Mutating an antibody Fv against a bacterial RlpA family protein

The binder covers a surface of loops, strands and a short stretch of helix, where aromatic side chains lie among charged ones. This surface belongs to a bacterial septal ring lytic transglycosylase of the RlpA family. All structures here are modelled, and the effects on binding are predicted from them, not measured.

Target sequence: MGHTESGEASFYDGKFQNRKTASGERYNHSLKTAAHNKIPLGSNVKVTNKSNGKSVIVKVNDRGPFAKGRVVDLSKSAFSSIGNPSSGVINVSIEVVQ

Starting Fv: VH: QVQLQESGPGLVKPSETLSLTCTVSGGSLDVARVLWGWIRQPPGKGLEWIGSILVGESPYYNPSLKSRVTISVDTSKNQFSLKMNSMTAADTAVYYCARIDGDFSFLTGKLLAANINYWGQGTLVTVSS VL: QSALTQPPSVSGAPGQRVAISCTGSSAYLSKGSDVHWYQQLPRTAPKLLIYGDDKRPSGVPDRFSGSQSGTSASLVITGLQPEDEADYFCQSVESKTKVPVFGTGTKVTVL

Predicted starting complex, target first:
């Protein structure tokens, strides 16, 4: 609780469906999950799209992204709930909500 | 923790084939967004990426080495391997295996960026008659 | 042009600041590139020091910092310590082939 961060979010490509994540769980497009570099695996994080104010709660089960400006990668369903996948990247704030 | 260990001969004769194996412990090879690869460093010189593989896909090879390099995976042994044909004295180097963290395009699935956070200890391979 | 060019060596006294440049053509280093830095202590494997231009992995002291501007990236070491004497390499991904490429390397000497 208390960790906050702003930056860009994107989402997993379809080729990763059913591939193992860092936690050992398998990635599933339909679940609300995320990758983050430092937040403990298993933590719940509220991700808010800064453009429209929509939010989703995701479980961190993977590591990455490592690219500049990117702070989180979301499952496709999580991204779609707060943004349009065709935009590819959205600006977000994130907060650990445990 | 994930650990990587190179194994194979330290001496190879000119024109012969180098065969190295990397054994991975503390984690599975079959992990999303992770590539397994080989880097080499001639004594006193810089680093050269040889190639890497995302399990289930075709390897990515350094174009200058592609004609003589093969990288393969054996998930049952949690190992991946390097073969390099037609070795010459210029191929004398320390060879590192590595776990490579990749960033992939959401649109094309292609690799956009890669960093190497896990390195093996390295094994010296000398090419000499 | 070669892939990524670094000065062969830089030196400084303990406590001083040193900077290491990494330059390349737009194929290897542009605004959209991610630049990573590795520290290689004598007779050891390289270690990731900076990723994504300016981020530090856990355990890397804050006296190491990175930046990128255009076709140039820089690693800065402040408060130089004797244990910082090592070789330093930058790395990016070449835009067409998606091949990781390393810089030429810089030896840092602590005087």
């Amino acid at each position: 609780m208390g960790h906050t961060e702003s930056g860009e979010a994107s989402f997993y490509d379809g080729k990763f469906q059913n591939r193992k994540t860092a936690s050992g769980e398998r990635y599933n497009h339909s679940l609300k999950t995320a990758a983050h570099n430092k937040i403990p695996l298993g933590s719940n994080v509220k991700v808010t799209n800064k453009s429209n104010g929509k939010s989703v709660i995701v479980k961190v089960n993977d590591r990455g992204p490592f690219a500049k400006g990117r702070v989180v990668d979301l499952s496709k369903s999580a991204f779609s709930s707060i943004g349009n996948p065709s935009s590819g990247v959205i600006n977000v704030s994130i907060e650990v909500v445990q | 923790q994930v650990q990587l260990q190179e194994s194979g001969p330290g001496l190879v004769k000119p024109s012969e084939t180098l065969s190295l194996t990397c054994t991975v412990s503390g984690g599975s090879l079959d992990v999303a967004r992770v590539l397994w690869g080989w880097i080499r460093q001639p004594p006193g010189k810089g680093l050269e990426w040889i190639g890497s593989i995302l399990v289930g896909e075709s390897p990515y090879y350094n174009p200058s080495l592609k004609s003589r390099v093969t990288i393969s995976v054996d998930t049952s042994k949690n190992q991946f391997s390097l073969k390099m044909n037609s070795m010459t004295a210029a191929d004398t180097a320390v060879y590192y295996c590595a776990r490579i963290d990749g960033d992939f395009s959401f649109l094309t699935g292609k690799l956009l960026a890669a960093n190497i956070n896990y390195w093996g200890q390295g094994t010296l391979v000398t090419v000499s008659s | 042009q070669s892939a990524l060019t670094q000065p062969p060596s830089v030196s400084g006294a303990p406590g001083q600041r040193v900077a290491i440049s990494c330059t390349g053509s737009s194929a290897y280093l542009s605004k959209g590139s991610d630049v990573h830095w590795y520290q290689q202590l004598p007779r050891t494997a390289p270690k990731l020091l900076i990723y994504g231009d300016d981020k530090r992995p856990s355990g890397v002291p804050d006296r190491f910092s990175g930046s990128q501007s255009g076709t140039s990236a820089s690693l800065v070491i402040t408060g130089l310590q004797p244990e910082d004497e090592a070789d330093y390499f930058c790395q990016s991904v070449e835009s067409k082939t998606k091949v990781p490429v390393f810089g030429t390397g810089t030896k840092v000497t602590v005087l």

H: and L: mark the binder's heavy and light chains, and residues without a prefix are the target's. Numbering is sequential along each chain, not by an antibody scheme. Each step is made on the baseline, the best design so far, and compared with it.

1. Q: H:Gly109 in CDR-H3 hydrogen-bonds through its backbone to Lys15. Is the predicted effect of H:Gly109→Arg on affinity positive, negative, or null? A: Negative, so the baseline stays. The variant cannot be placed reliably on the target. Arginine may be too bulky here, or unwelcome beside the positive Lys15.

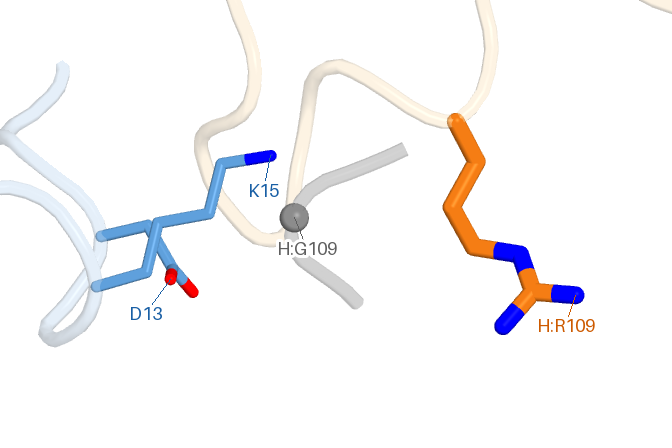
H:Gly109→Arg near Asp13 and Lys15, overlaid on the baseline pose, with the old residue gray, the new one orange and target residues blue. Only one of the repeated predictions is pictured each time, with dashes for its possible hydrogen bonds; the text follows the consensus of the predictions, so the two can differ.

2. Q: H:Val31 in CDR-H1 grazes Arg19 and Lys20, while L:Asp34 in CDR-L1 rests on Ala67 and hydrogen-bonds to the Lys68 backbone. What happens to predicted binding with H:Val31→Ile/L:Asp34→Ala? A: It is roughly unchanged, and neither mutation is kept. Alanine still meets Ala67, but CDR-L1 loses hydrogen bonds to Lys68. New packing elsewhere, against Asn37, Pro65 and Phe66, may compensate.

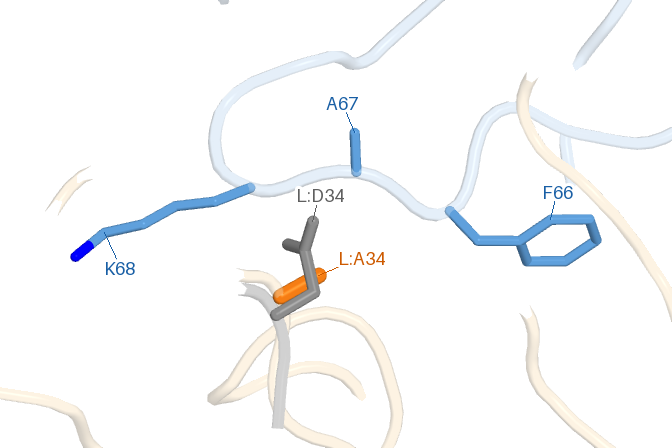
L:Asp34→Ala beside Phe66, Ala67 and Lys68.

3. Q: H:Asp30 in CDR-H1 forms a salt bridge with Arg19, and L:Asp34 contacts Ala67 and Lys68. Say we introduce H:Asp30→Ala/L:Asp34→Leu. Gain, loss, or no real change in binding? A: A predicted loss, and the baseline stands. Leucine lies against Phe66, Ala67 and Lys68, but this probably fails to repay the salt bridge and hydrogen bond that the aspartates supply.

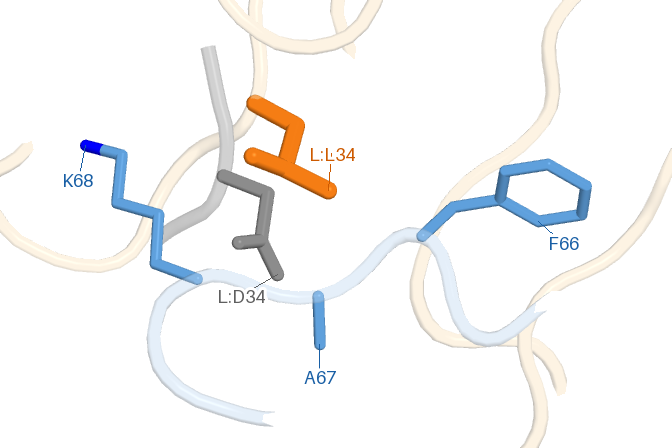
L:Asp34→Leu beside Phe66, Ala67 and Lys68.

4. Q: H:Val55 in CDR-H2 bonds to Arg19 through its backbone, and H:Phe106 in CDR-H3 touches Phe11 and Gly88. Would H:Val55→Leu/H:Phe106→Lys strengthen the binder's grip? A: Yes, predicted binding strengthens, and both join the baseline. Leucine keeps the bond and adds packing against Arg19. Lysine stays on Phe11 and hydrogen-bonds to its backbone, despite the nearby positive Arg70. H:Asp30 also gains a salt bridge with Arg26. Either mutation could be responsible.

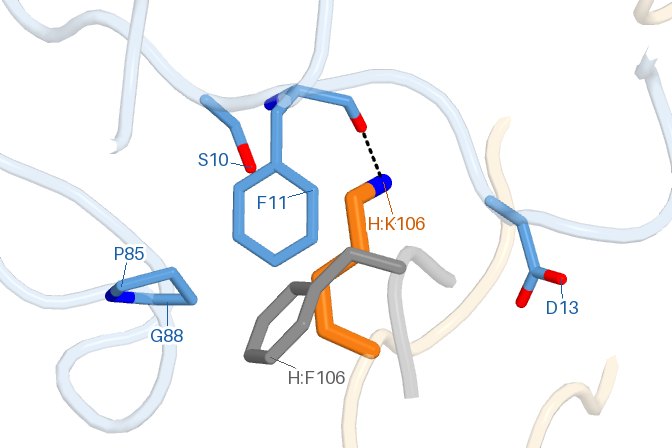
H:Phe106→Lys with Ser10, Phe11, Asp13 and Gly88.

5. Q: H:Arg33 in CDR-H1 lies against Tyr12 and Phe16, hydrogen-bonds to Tyr12 and pairs with Asp62 and Asp73. H:Asp101 in CDR-H3 touches Phe66. Is the computed effect of H:Arg33→Ala/H:Asp101→Thr positive, negative, or null? A: Strongly negative, and both are dropped. No dependable pose emerges. Removing the arginine's network is a likely cause, though the threonine may contribute.

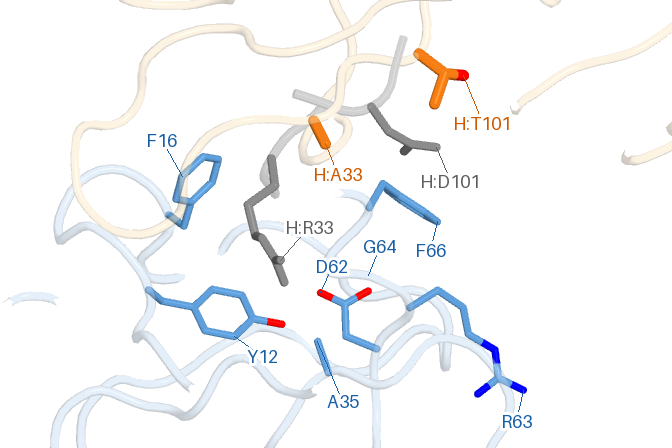
H:Arg33→Ala/H:Asp101→Thr among Tyr12, Phe16, Asp62 and Phe66.

6. Q: H:Asp101 sits against Phe66. What happens if we go with H:Asp101→Asn alone? A: Predicted binding improves, and the mutation is carried forward. Asparagine touches the same ring while H:Asn115 loses contact with it, so the contacts do not explain the gain. A neutral amide may be easier than a charge to bury beside an aromatic ring.

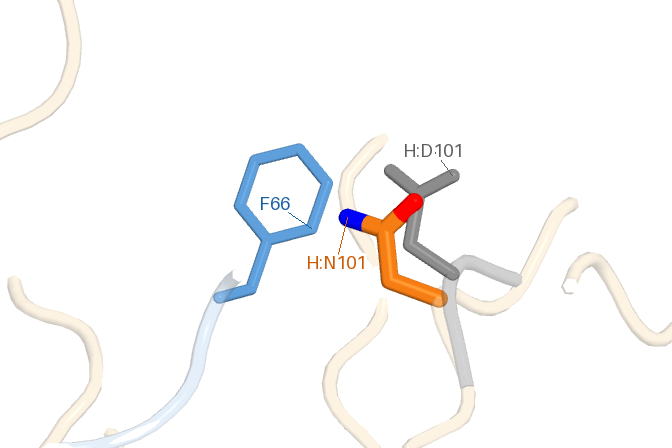
H:Asp101→Asn next to Phe66.

7. Q: H:Asp30 pairs with Arg19 and Arg26 and bonds backbone to backbone with Lys20, while H:Asn115 in CDR-H3 skims Phe66. Say we build in H:Asp30→Asn/H:Asn115→Tyr. Gain, loss, or no real change? A: A large predicted loss, so neither is kept. Tyrosine packs against Phe66, and H:Asn30 touches Arg19 and retains the backbone bond. The missing salt bridges may be to blame, as may the tyrosine's bulk.

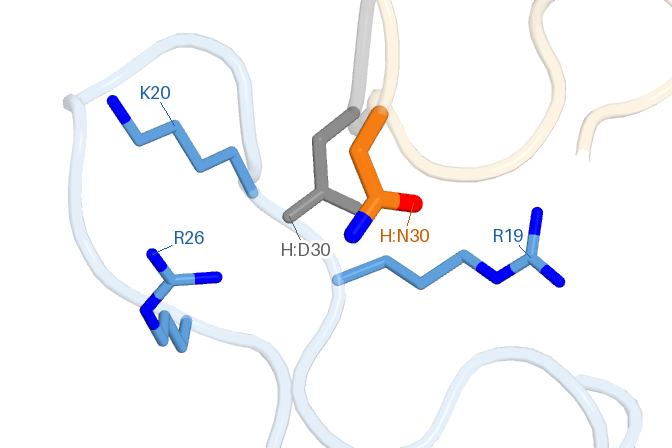
H:Asp30→Asn with Arg19, Lys20 and Arg26.

8. Q: The backbone of L:Lys31 in CDR-L1 bonds to Lys68, and L:Gly52 in CDR-L2 just reaches Phe66 and Lys68. Would L:Lys31→Trp/L:Gly52→Asp tighten the grip? A: No, the predicted grip is far weaker, and the baseline holds. With the pose uncertain, crowding around the Lys68 loop is only a guess at the cause.

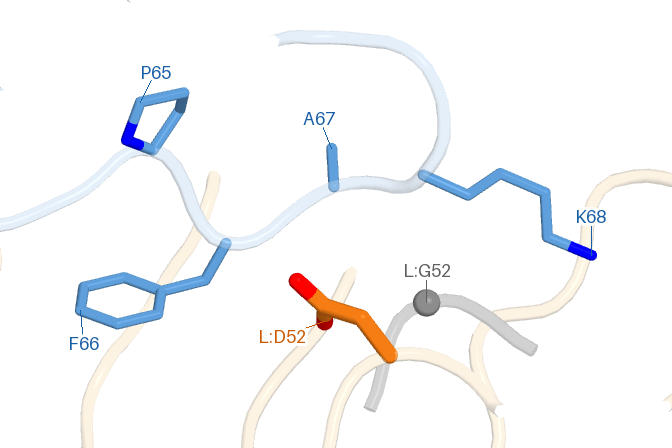
L:Gly52→Asp beside the loop from Pro65 to Lys68.

9. Q: H:Asp30 engages Arg19, Lys20 and Arg26, and H:Phe104 in CDR-H3 leans on Lys15 and Phe16. Is the expected effect of H:Asp30→Val/H:Phe104→Leu on affinity positive, negative, or null? A: Strongly negative, and the pair is discarded. Valine keeps only the Lys20 backbone bond. Leucine leaves Lys15 and Phe16, and its backbone bonds to Arg70. Lost charge pairing and lost aromatic packing could both matter.

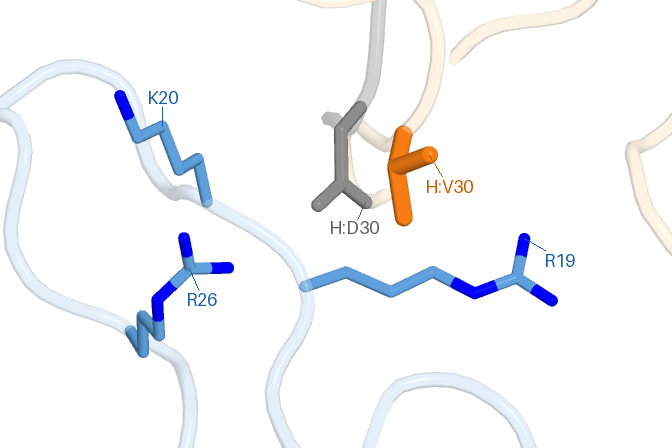
H:Asp30→Val with Arg19, Lys20 and Arg26.

10. Q: H:Phe104 rests against Lys15 and Phe16. What happens with H:Phe104→Tyr by itself? A: Predicted binding gets weaker, so phenylalanine stays. Tyrosine gives up both contacts and only brushes Arg70, while salt bridges to Asp62 and Arg70 disappear elsewhere. The added hydroxyl seems to displace the ring.

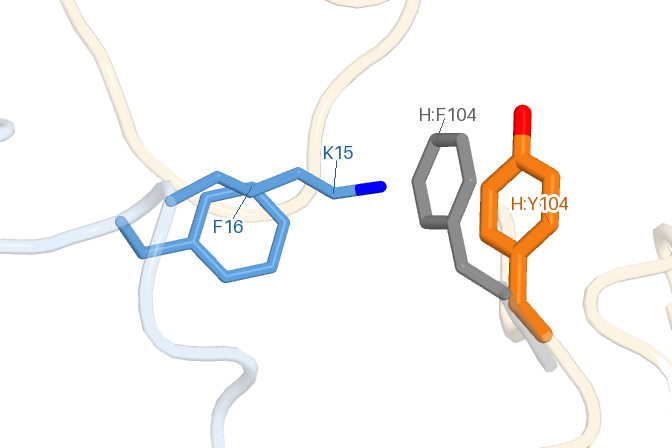
H:Phe104→Tyr with Lys15 and Phe16.

11. Q: H:Arg33 contacts Tyr12, Phe16, Asp62 and Asp73. Say we make H:Arg33→Lys. Gain, loss, or no real change in binding? A: A large predicted loss, and arginine remains. Lysine still meets both rings and pairs with Asp73, but lacks the Tyr12 hydrogen bond and the Asp62 salt bridge. Charge alone appears insufficient: the site probably suits arginine's flat guanidinium group, which can bond in several directions.

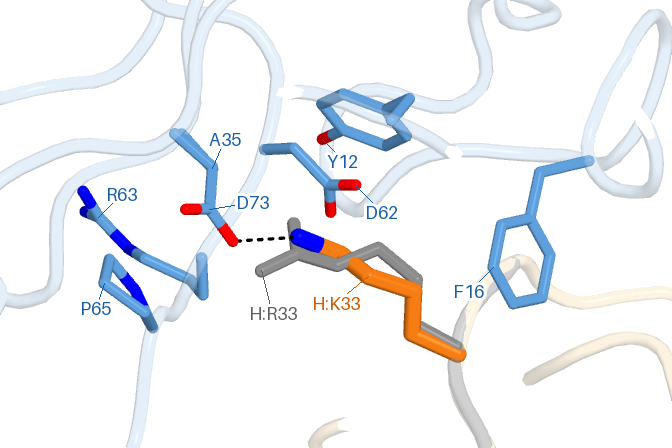
H:Arg33→Lys among Tyr12, Phe16, Asp62 and Asp73.

12. Q: In CDR-L1, L:Ser33 and L:Asp34 hydrogen-bond with Lys68, and the aspartate also packs against Ala67 and Lys68. Would L:Ser33→Thr/L:Asp34→Asn strengthen the grip? A: Yes, modelled binding strengthens, and both enter the baseline. The hydrogen bonds and the Ala67 contact persist, while position 34 no longer packs against Lys68. These contacts offer no clear reason for the gain.

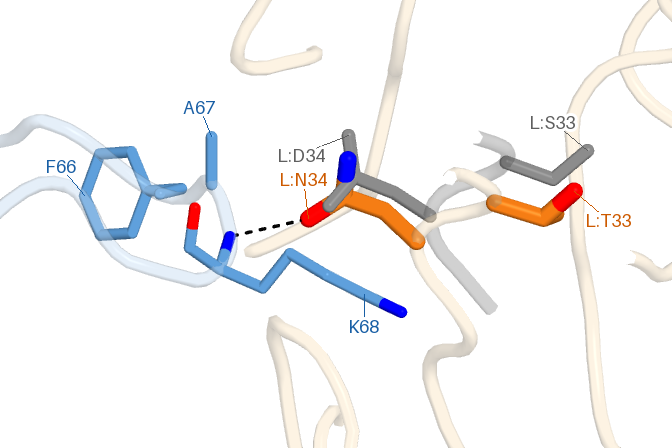
L:Ser33→Thr/L:Asp34→Asn beside Phe66, Ala67 and Lys68.

13. Q: H:Arg33 now bonds to the Arg63 backbone besides meeting its aromatic and acidic partners, and H:Leu55 lies against Arg19. Is the predicted effect of H:Arg33→Ser/H:Leu55→Gly positive, negative, or null? A: Strongly negative, leaving the baseline unchanged. Serine scarcely reaches Phe16, and glycine retains only the backbone bond to Arg19. Both are probably too small to fill their sites.

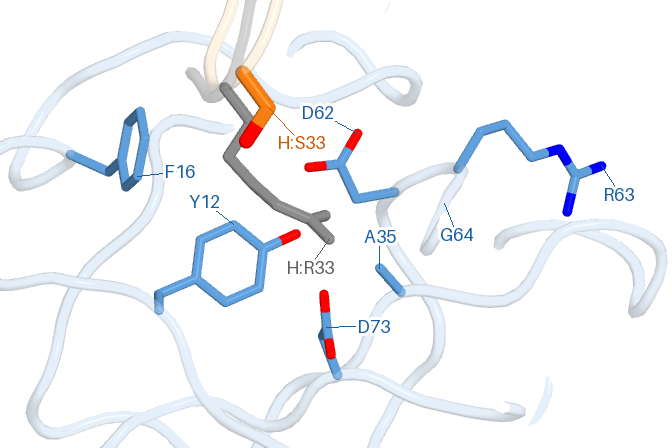
H:Arg33→Ser among Tyr12, Phe16, Asp62, Arg63 and Asp73.

14. Q: H:Arg33 holds the same network, while the framework residue L:Tyr51 hydrogen-bonds to Asn37 and touches Phe66. What happens if we choose H:Arg33→Val/L:Tyr51→Arg? A: Computed binding gets much weaker, and neither is adopted. Valine contacts only Phe16, and L:Arg51 only Phe66. The loss of polar bonds at both sites is a plausible cause.

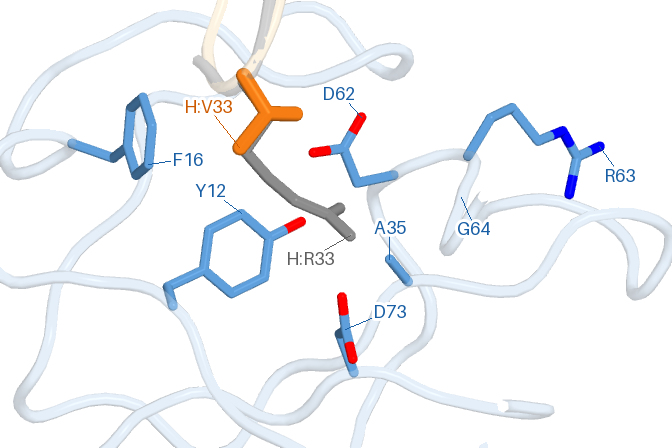
H:Arg33→Val among Tyr12, Phe16, Asp62, Arg63 and Asp73.

15. Q: H:Ala32 in CDR-H1 touches Phe16 and bonds backbone to backbone with Lys20, and L:Asn34 contacts Ala67 and Lys68. Say we engineer in H:Ala32→Leu/L:Asn34→Arg. Gain, loss, or no real change? A: A large predicted loss, so the baseline stays. Modelling yields no trustworthy arrangement. Both positions sit close to the target's backbone, where larger side chains may not fit.

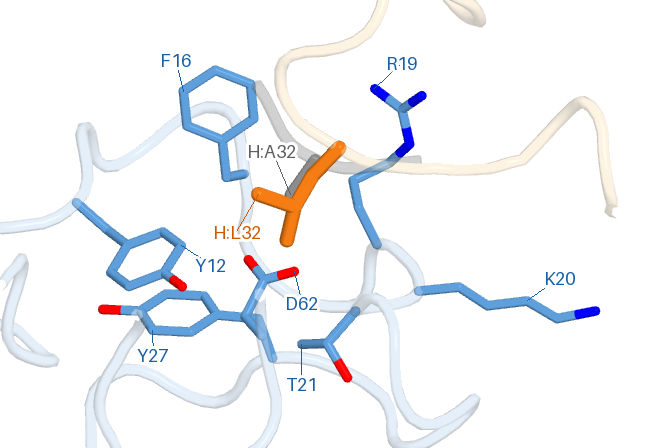
H:Ala32→Leu near Tyr12, Phe16, Arg19 and Lys20.

16. Q: H:Val31 lightly touches Arg19 and Lys20, and H:Arg33 reaches Tyr12, Phe16, Asp62, Arg63 and Asp73. Would H:Val31→Asp/H:Arg33→Asn strengthen the grip? A: No, predicted binding weakens sharply, and both are dropped. The variant has no reliable placement. Asparagine is presumably too short and too neutral to replace arginine, though the aspartate's share is unknown.

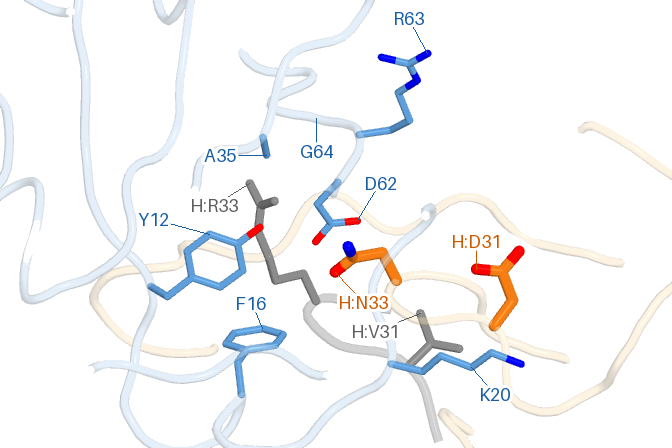
H:Val31→Asp/H:Arg33→Asn near Tyr12, Phe16, Lys20 and Asp62.

17. Q: H:Lys106 touches Phe11 and bonds to its backbone, while the backbone of L:Thr33 bonds to Lys68. Is the computed effect of H:Lys106→Leu/L:Thr33→Trp on affinity positive, negative, or null? A: Strongly negative, and the baseline stands. Leucine meets Phe11 and Asp13 without the hydrogen bond. Tryptophan finds no lasting contact, and L:Lys31 also releases Lys68, suggesting that CDR-L1 is disturbed.

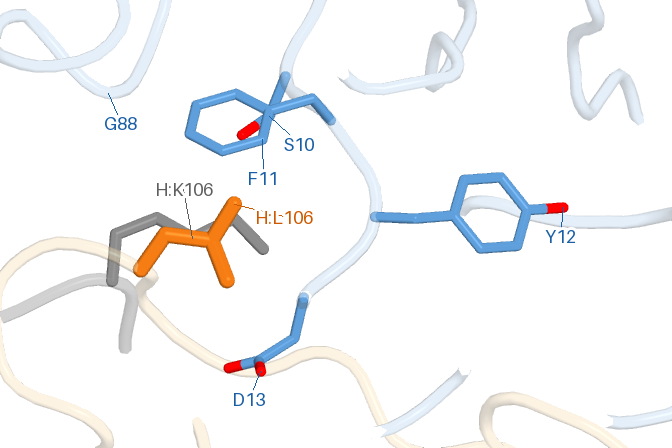
H:Lys106→Leu with Ser10, Phe11, Asp13 and Gly88.

18. Q: H:Gly102 and H:Leu111 in CDR-H3 make no consistent contact with the target. What happens if we go with H:Gly102→Ile/H:Leu111→Tyr? A: Predicted binding improves, and both are kept. Isoleucine settles against Phe16. Tyrosine packs against Asp13 and Phe16 and hydrogen-bonds to the backbones of Phe11 and Asp13. Together these additions probably outweigh the salt bridges lost elsewhere, to Asp62 and Arg70.

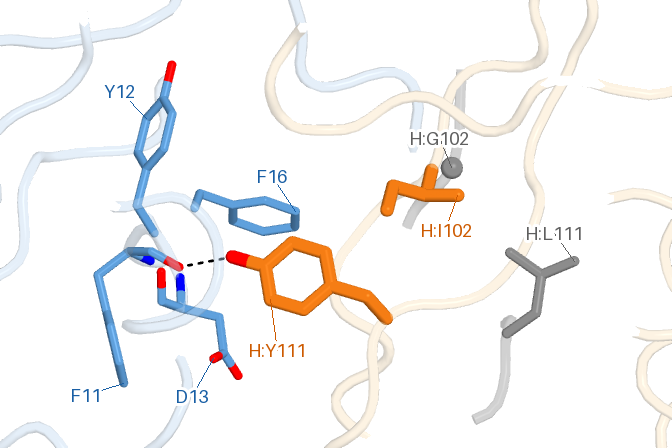
H:Gly102→Ile/H:Leu111→Tyr near Phe11, Tyr12, Asp13 and Phe16, with the earlier binder overlaid on the new pose.

The best design comes from step 18 and is predicted to bind far better than the starting Fv. It carries H:Val55→Leu/H:Asp101→Asn/H:Gly102→Ile/H:Phe106→Lys/H:Leu111→Tyr and L:Ser33→Thr/L:Asp34→Asn.

Final Fv: VH: QVQLQESGPGLVKPSETLSLTCTVSGGSLDVARVLWGWIRQPPGKGLEWIGSILLGESPYYNPSLKSRVTISVDTSKNQFSLKMNSMTAADTAVYYCARINIDFSKLTGKYLAANINYWGQGTLVTVSS VL: QSALTQPPSVSGAPGQRVAISCTGSSAYLSKGTNVHWYQQLPRTAPKLLIYGDDKRPSGVPDRFSGSQSGTSASLVITGLQPEDEADYFCQSVESKTKVPVFGTGTKVTVL

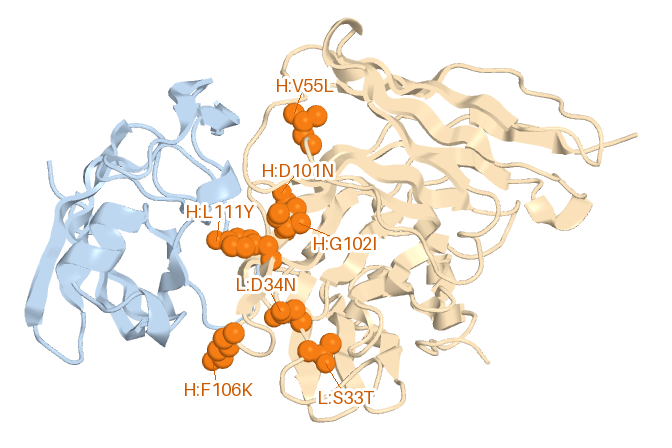
The whole final complex, with the target pale blue, the binder pale orange and the side chains that differ from the start as orange spheres.

The predictions favor a binder anchored by H:Arg33, lying against Tyr12 and Phe16 and paired with Asp73. Every variant lacking it fares far worse, even with lysine as the only change. Nearby, they favor an acidic H:Asp30 facing Arg19 and Arg26, a small H:Ala32, and a hydrophobic H:Leu55 against Arg19, although that evidence comes from paired mutations.

In CDR-H3, single mutations support neutral H:Asn101 over aspartate beside Phe66, and H:Phe104 over tyrosine. Paired mutations support H:Ile102 and H:Tyr111 covering Phe16, along with a positive H:Lys106. This loop's contacts can shift: in the final model H:Phe104 rests on Ser10, Gly88 and Val89, and H:Lys106 pairs with Glu8. On the light chain, the favored design uses modest polar residues, L:Thr33 and L:Asn34, to hydrogen-bond with Lys68, and keeps L:Tyr51 against Asn37 and Phe66.

The predictions argue against replacing H:Arg33, removing the charge of H:Asp30, putting arginine in place of H:Gly109, or bringing bulky CDR-L1 side chains up to the Lys68 loop. They favor keeping those anchors while adding packing and hydrogen bonds from positions that have little contact to lose.